Mutating an antibody Fv against a YdhG-like domain-containing protein

The target is a bacterial YdhG-like domain-containing protein: MTAKRAPNSATASKNITKRIQELGDWRGETLAWVRQVIHDADPEIQEEWKWMGTPVWSHDGGVCTGESYKQVVKLTFFRGASLQDPRKLFNSSLEGNTRRAIDIRAGEKLNEAAFKKLIRAAVAANSAATRASTSGGRSGRRSPT

The starting Fv has heavy (H:) and light (L:) chains, each numbered sequentially: VH: EVQLQQSGAELVRPGALVKLSCKASGFTIDEAAIHWVKQRPEQGLELIGWIFLERGAIIYDPKFQDKASITADTSSNTAYLQLSSLTSEDTAVYYCARNAFEPLDYWGQGTTLTVSS VL: DIKMTQSPSSMSASLGESVTITCKASRDVRRSVSWYQQKPWKSPKTLIYYGNYLDDGVPSRFSGSGSGQDYSLTISSLESDDTATYYCLQTKSLLFTFGSGTKLELK

Computed backbone of the complex, before any changes:
Amino acid sequence: MTAKRAPNSATASKNITKRIQELGDWRGETLAWVRQVIHDADPEIQEEWKWMGTPVWSHDGGVCTGESYKQVVKLTFFRGASLQDPRKLFNSSLEGNTRRAIDIRAGEKLNEAAFKKLIRAAVAANSAATRASTSGGRSGRRSPT
Amino acid sequence: EVQLQQSGAELVRPGALVKLSCKASGFTIDEAAIHWVKQRPEQGLELIGWIFLERGAIIYDPKFQDKASITADTSSNTAYLQLSSLTSEDTAVYYCARNAFEPLDYWGQGTTLTVSS
Amino acid sequence: DIKMTQSPSSMSASLGESVTITCKASRDVRRSVSWYQQKPWKSPKTLIYYGNYLDDGVPSRFSGSGSGQDYSLTISSLESDDTATYYCLQTKSLLFTFGSGTKLELK
Repeated sequence: MTAKRAPNSATASKNITKRIQELGDWRGETLAWVRQVIHDADPEIQEEWKWMGTPVWSHDGGVCTGESYKQVVKLTFFRGASLQDPRKLFNSSLEGNTRRAIDIRAGEKLNEAAFKKLIRAAVAANSAATRASTSGGRSGRRSPT
Repeated sequence: EVQLQQSGAELVRPGALVKLSCKASGFTIDEAAIHWVKQRPEQGLELIGWIFLERGAIIYDPKFQDKASITADTSSNTAYLQLSSLTSEDTAVYYCARNAFEPLDYWGQGTTLTVSS
Repeated sequence: DIKMTQSPSSMSASLGESVTITCKASRDVRRSVSWYQQKPWKSPKTLIYYGNYLDDGVPSRFSGSGSGQDYSLTISSLESDDTATYYCLQTKSLLFTFGSGTKLELK
């Protein structure tokens, strides 16, 4: 008996699939690969769809985005500045105090193993932040949606 | 670096028509939504509408549907807000703002419109 | 149309104090709430997006919280530079809706 997925996640997954198909070029292929590797790294990852076009992957909070632009697919990590990145996957937003990003251009591929480790580190950071922000008195409530 | 540069201040008469511009740099105008926001003197922020060319969408708040016309031109990388049948109620600062993954992440400097008889 | 009821409309507080500004949405907005700071004669600037994410360059004494219909912005350890008007924005629906604003003045 597994916990039922939130209804918003199922709708978001359909929108992400549609966006990948609508892109119809290397960006769609890149997003599809990124999506699969994120899921492989964390089978409990949840998908969100922000407004008219931004995939977001989350587990205990935002992990990263999947933004599509004309020349780049951009993965923005909401806690990226706090993550160790020994393989230097982050190549954008390097001066921010909270975010980091990975810009992927046509013909580029991420090191899959390093990317999986980065996803797991982002999830671990979210879980640690959730534990730190929880007051000591009440437990058992998950974040809504 | 992403920037939105808006056209200069306008002084116009009631009943006139004005077209305000918002030139983007650091991204192409069709890859994000451009929102237009009105702020009357010492008042709050109010959405007028937005355009998102890549998605083929132009949406107006109902209050502005007969007042505003939003367009964009990819060749000049510029969005436009046209306001018609101007009255004193249209005296305000008008902002353009980009909506990408972060809502309204970059704002223009604003254009002051004064409608005076 | 999703309405955002922001309160208070104005407040005064002393340096070093903590303040909280609230917004109530007329429907569940699923953490699609942003907070903006606007100083006189300037464009709004993002503080918080998607409920609780701090924008880059924003001091950590700003924080966002909430879920469902109820959201808040907290400014801890007030500084003189925090004198401004603050707006919430729901970004759940096709048409974004601002709260009416909260003018914060230091005593």

Nothing here is measured; all structures and effects on binding are a model's predictions.

The first mutant combines H:N99K and H:A100Y in CDR-H3. H:Asn99 rests against Trp51 (target residues take no prefix), and H:Ala100 grazes Tyr69. There is reason to expect that the pair makes binding much weaker. The mutant cannot be placed reliably on the target, so crowding by the larger side chains is only a guess. The starting design remains the current lead.

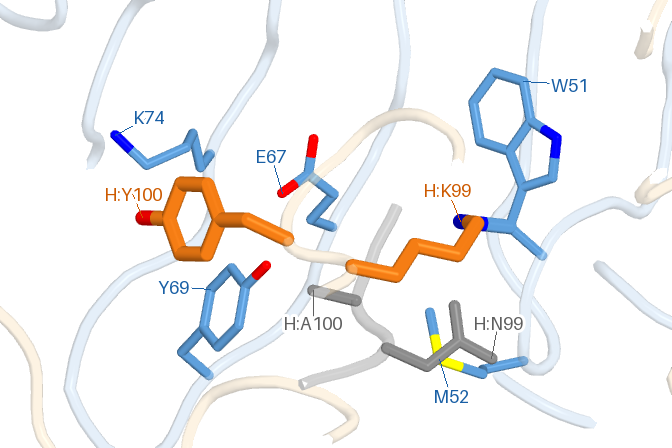
H:N99K and H:A100Y near Trp51, Met52 and Tyr69, with old side chains gray, new ones orange and target residues blue. Throughout, dashed lines are the polar contacts of just the one model drawn; the description keeps to bonds found in a majority of the models.

H:E102M removes a CDR-H3 salt bridge to Arg99, while L:S93M changes a CDR-L3 residue whose backbone hydrogen-bonds to Trp51. This mutant shows improved predicted binding and becomes the current lead. H:Met102 only brushes Trp51 and Arg99, and L:Met93 makes no lasting contact. The benefit may be indirect, since H:His35 and H:Asn99 now meet Met52, and H:Asn99 bonds to the Trp51 backbone.

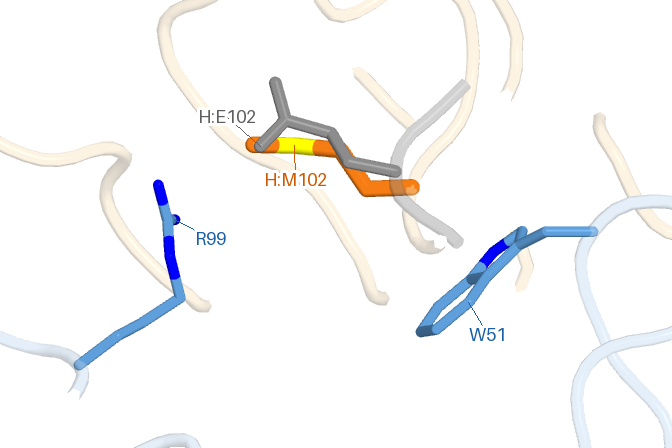
H:E102M with target residues Trp51 and Arg99.

Next come H:R55N and L:Y53H. H:Arg55 in CDR-H2 lies near the like-charged Arg19 and hydrogen-bonds to the Met52 and Gly53 backbones; L:Tyr53 in CDR-L2 bonds to the Gly62 backbone and touches Phe78 and Arg79. Should the binder carry both mutations, its affinity is expected to fall steeply. L:His53 keeps the tyrosine's contacts, but H:Asn55 loses hold, and the salt bridge from H:Glu54 to Arg19 disappears. The shorter asparagine is the likelier cause, and neither mutation is kept.

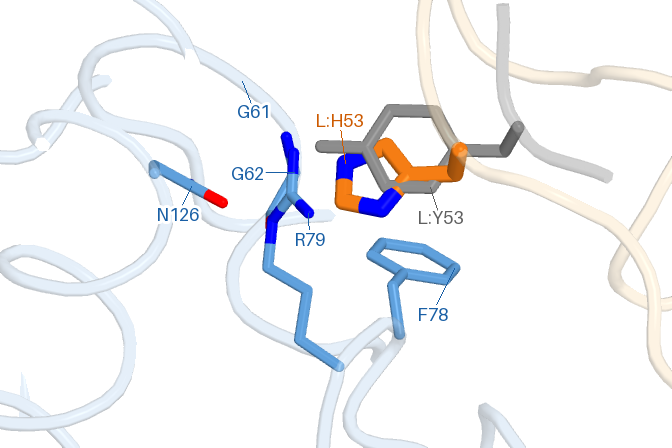
L:Y53H with target residues Gly62, Phe78 and Arg79.

H:F52Y in CDR-H2 and L:L94I in CDR-L3 alter residues at the edge of Met52. Modelled binding is essentially unaffected, so the current lead stands. Both replacements still only skim Met52, which probably explains why these conservative changes matter little.

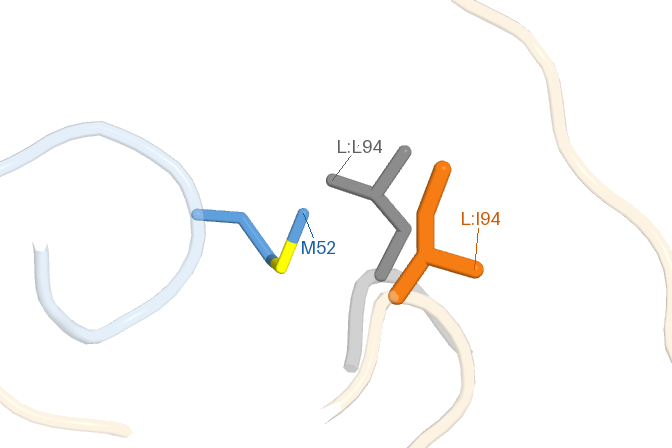
L:L94I with target residue Met52.

H:R55K, at the arginine that bonds to Met52 and Gly53, is paired with L:D56Y. L:Asp56 in CDR-L2 hydrogen-bonds to Asn97 and Thr98 and forms a salt bridge with Arg99. There is reason to expect far weaker binding. The Fv shifts, H:Lys55 keeps the bond to Met52 but not Gly53, and L:Tyr56 merely leans on Glu95 and Gly96. Either loss of polar contacts could be responsible, and the mutant is dropped.

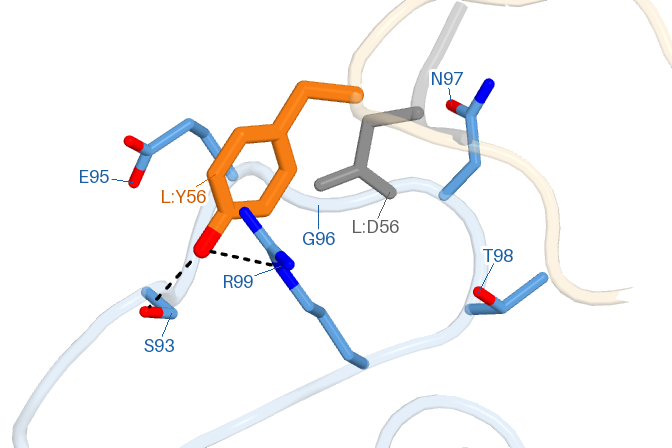
L:D56Y with target residues Gly96, Asn97, Thr98 and Arg99.

H:F101L and L:Y50S each remove a ring. H:Phe101 in CDR-H3 lies against Glu67, Thr76 and Arg99; L:Tyr50 in CDR-L2 hydrogen-bonds to Glu48 and touches Trp51, Val56, Gly62 and Phe78. The mutant shows greatly reduced predicted binding and is discarded. No dependable model of the complex emerges, so lost aromatic packing is a plausible but unconfirmed cause.

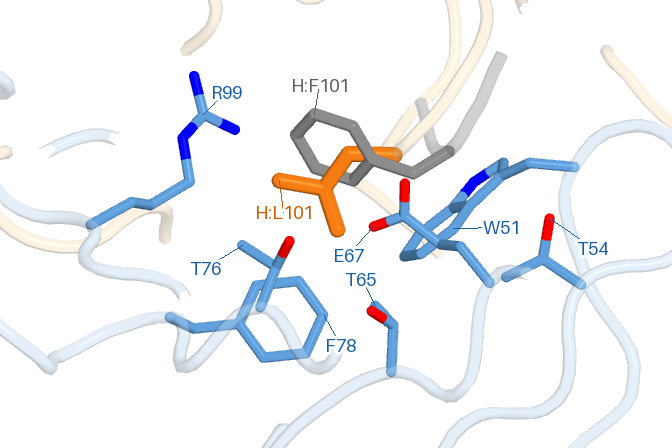
H:F101L with target residues Glu67, Thr76 and Arg99.

L:D56Y, at the aspartate holding Asn97, Thr98 and Arg99, returns with L:S32G, at a CDR-L1 serine that hydrogen-bonds to Lys50. Should the binder carry these, its computed affinity will drop sharply. The Fv again moves, and L:Gly32 has no stable contact. L:Tyr56 bonds to the target's Ser93 but cannot form the salt bridge. This mutant is also rejected, casting suspicion on the shared L:D56Y without isolating it.

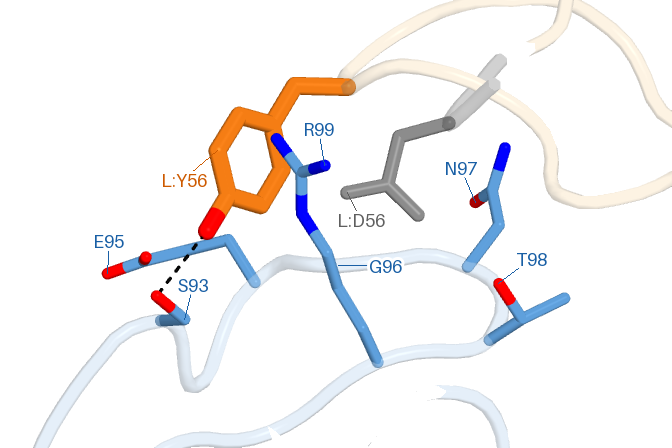
L:D56Y with target residues Ser93, Glu95, Gly96 and Arg99.

Here H:R55Y and L:Y50M are examined, replacing the arginine bonded to Met52 and Gly53 and the tyrosine bonded to Glu48. Predicted binding is greatly diminished. In a shifted complex, H:Tyr55 holds Met52 but not Gly53, while L:Met50 touches Lys50 and Phe78. Each mutation gives up hydrogen bonding, so either might be at fault. The current lead is unchanged.

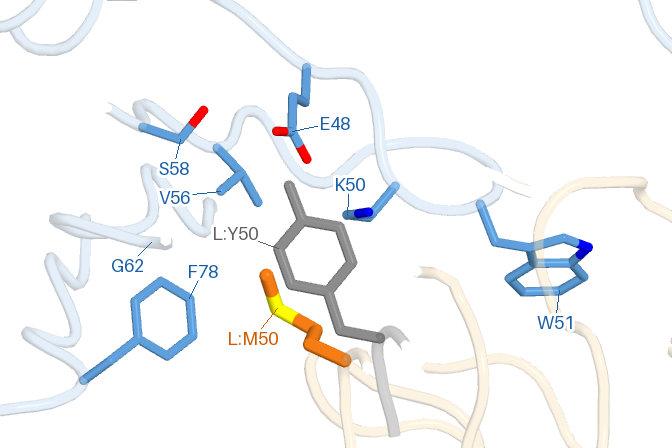
L:Y50M with target residues Glu48, Lys50, Trp51 and Phe78.

L:Y50G strips away the side chain that reaches Glu48, Trp51 and Phe78, and L:T91N changes a CDR-L3 residue in faint contact with Trp51. There is reason to expect that they weaken binding severely. L:Asn91 remains peripheral, whereas L:Gly50 loses touch with the target, and the bonds from L:Arg30 and L:Ser32 to Lys50 vanish. The gap left by the ring is the probable cause. Both mutations are set aside.

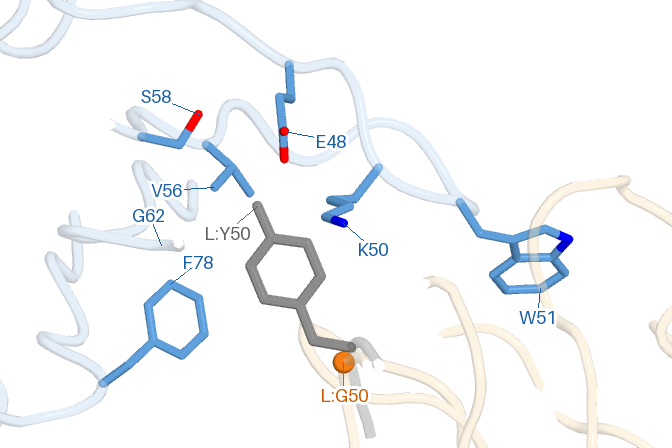
L:Y50G with target residues Glu48, Lys50, Trp51 and Phe78.

H:P103F enlarges a CDR-H3 residue lying against Trp51, and L:F96W enlarges a CDR-L3 residue lying against Met52. The mutant shows much poorer modelled binding and is not retained. H:Phe103 meets Arg99 instead, L:Trp96 meets Trp51, and H:Phe101 leaves Glu67 as the Fv repositions. This region seems to have little room for added bulk.

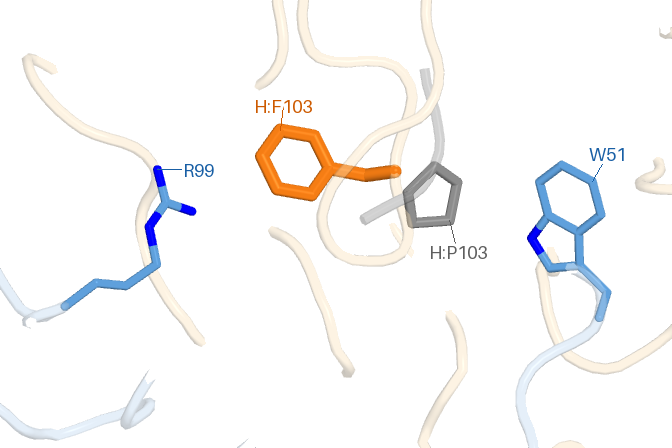
H:P103F with target residues Trp51 and Arg99.

L:Y50M is now paired with L:L94P. The tyrosine bonds to Glu48 and covers Trp51 and Phe78, while the leucine hardly reaches Met52. Should the binder carry both, its affinity is predicted to rise, and this mutant becomes the current lead. L:Met50 keeps contact with Trp51 and Phe78, L:Pro94 and H:Phe52 close on Met52, and H:Phe101 reaches Trp51. Better nonpolar packing apparently outweighs the lost bond to Glu48. In hindsight, H:R55Y looks the likelier liability in the earlier pairing.

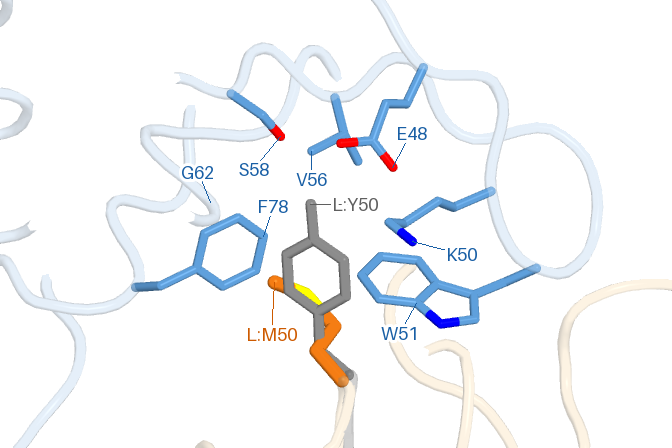
L:Y50M with target residues Glu48, Trp51 and Phe78.

Consider next H:E31S and L:Y49W. H:Glu31 in CDR-H1 lies along Tyr69 and Lys70 and hydrogen-bonds to the Lys70 backbone; framework residue L:Tyr49 touches Phe78 and bonds to Arg99. Computed binding is sharply diminished. H:Ser31 makes no persistent contact, L:Trp49 touches Arg99 without bonding to it, and L:Asp56 loses its bonds to Thr98. Polar losses at either site may contribute, and the pair is dropped.

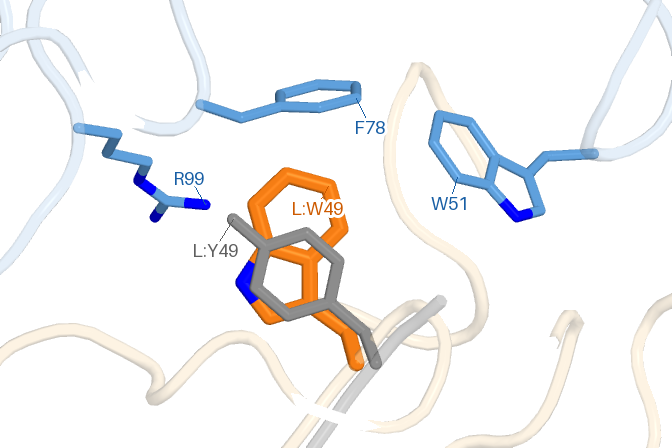
L:Y49W with target residues Trp51, Phe78 and Arg99.

H:E31D shortens the same glutamate beside Tyr69 and Lys70, while L:R30E reverses the charge of a CDR-L1 residue resting on Asn8. There is reason to expect stronger binding, and the mutant becomes the current lead. H:Asp31 preserves the glutamate's contacts, L:Glu30 only grazes Asn8 and Lys50, and H:Phe101 gains Thr65. These contacts explain little, though a less flexible acid at Lys70 or a negative charge near Lys50 could help.

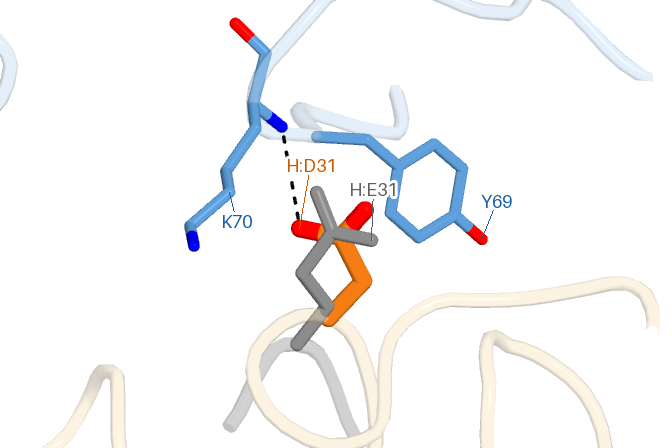
H:E31D with target residues Tyr69 and Lys70.

H:F101H alters the ring now set among Trp51, Thr65, Glu67, Thr76 and Arg99, and L:P94Y replaces the proline against Met52. The mutant shows far weaker predicted binding and is rejected. Of those neighbors, H:His101 keeps only Glu67, although its backbone bonds to Tyr69. L:Tyr94 still touches Met52, but H:Ala33, H:Phe52 and H:Asn99 no longer do. Histidine may be too polar for its site, or tyrosine too large.

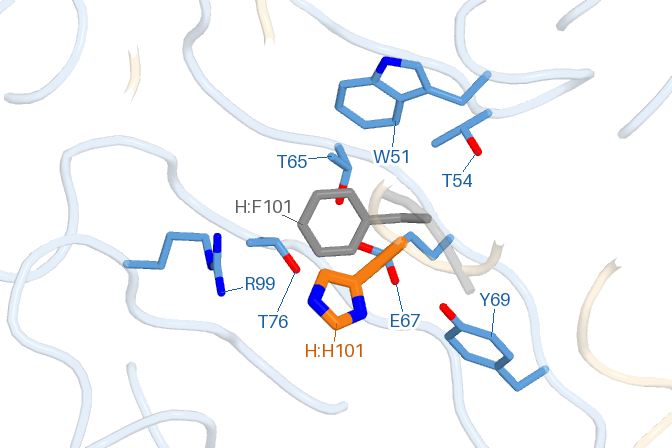
H:F101H with target residues Trp51, Glu67, Tyr69 and Thr76.

H:P103E puts a charge in place of the proline against Trp51, and L:M50S shortens the methionine spanning Lys50, Trp51 and Phe78. Should the binder carry both, its modelled affinity will fall substantially. H:Glu103 hydrogen-bonds to Trp51, but L:Ser50 scarcely reaches the two rings, and L:Tyr49 loses its bond to Arg99. Lost packing would fit the earlier serine and glycine mutants, though the new charge may also carry a cost. Neither mutation is kept.

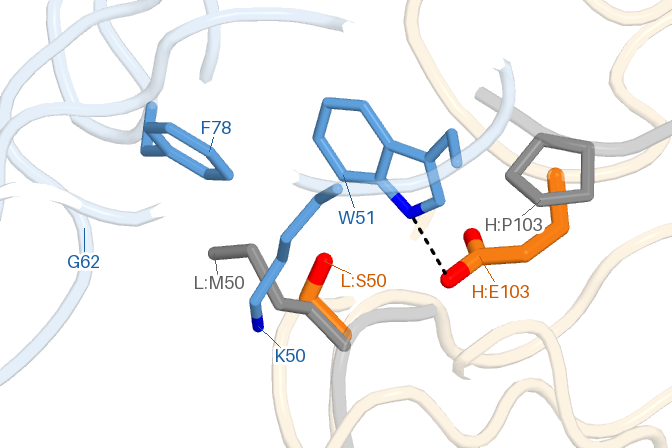
L:M50S and H:P103E with target residues Lys50, Trp51 and Phe78.

The best design carries H:E31D, H:E102M, L:R30E, L:Y50M, L:S93M and L:L94P. Its interface is modelled with confidence, and it is predicted to bind far better than the starting Fv.

Its sequence is: VH: EVQLQQSGAELVRPGALVKLSCKASGFTIDDAAIHWVKQRPEQGLELIGWIFLERGAIIYDPKFQDKASITADTSSNTAYLQLSSLTSEDTAVYYCARNAFMPLDYWGQGTTLTVSS VL: DIKMTQSPSSMSASLGESVTITCKASRDVERSVSWYQQKPWKSPKTLIYMGNYLDDGVPSRFSGSGSGQDYSLTISSLESDDTATYYCLQTKMPLFTFGSGTKLELK

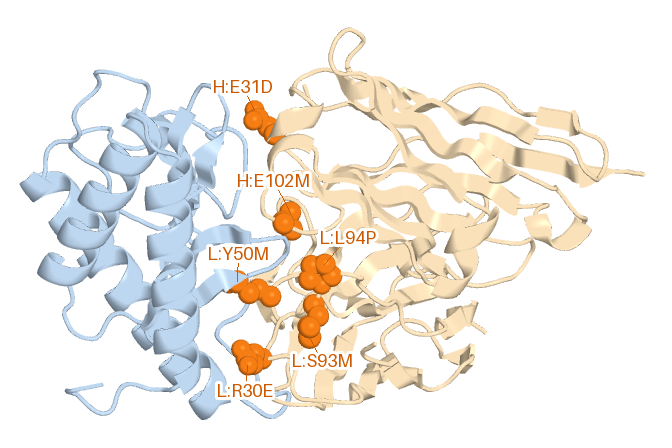
The final complex, with the target pale blue, the binder pale orange and side chains that differ from the start as orange spheres.

The predictions favor a close, largely nonpolar fit around the target's Trp51 and Met52. Phenylalanine at H:101, proline at H:103 and phenylalanine at L:96 meet Trp51, while a compact proline at L:94 joins the heavy chain around Met52. L:50 appears to need a sizable hydrophobic side chain, such as methionine, that reaches both Trp51 and Phe78.

Around this core, they favor polar anchors: aspartate at L:56 for the loop from Asn97 to Arg99, tyrosine at L:49 for Arg99, arginine at H:55 for the Met52 and Gly53 backbones, and an acid at H:31 for Lys70. The salt bridge from H:102 seems dispensable. The predictions argue against tiny residues at L:50, smaller ones at H:101, added bulk beside Trp51 and Met52, and replacements that surrender the anchors' hydrogen bonds. Because the mutations come in pairs, each preference at a single position remains an inference.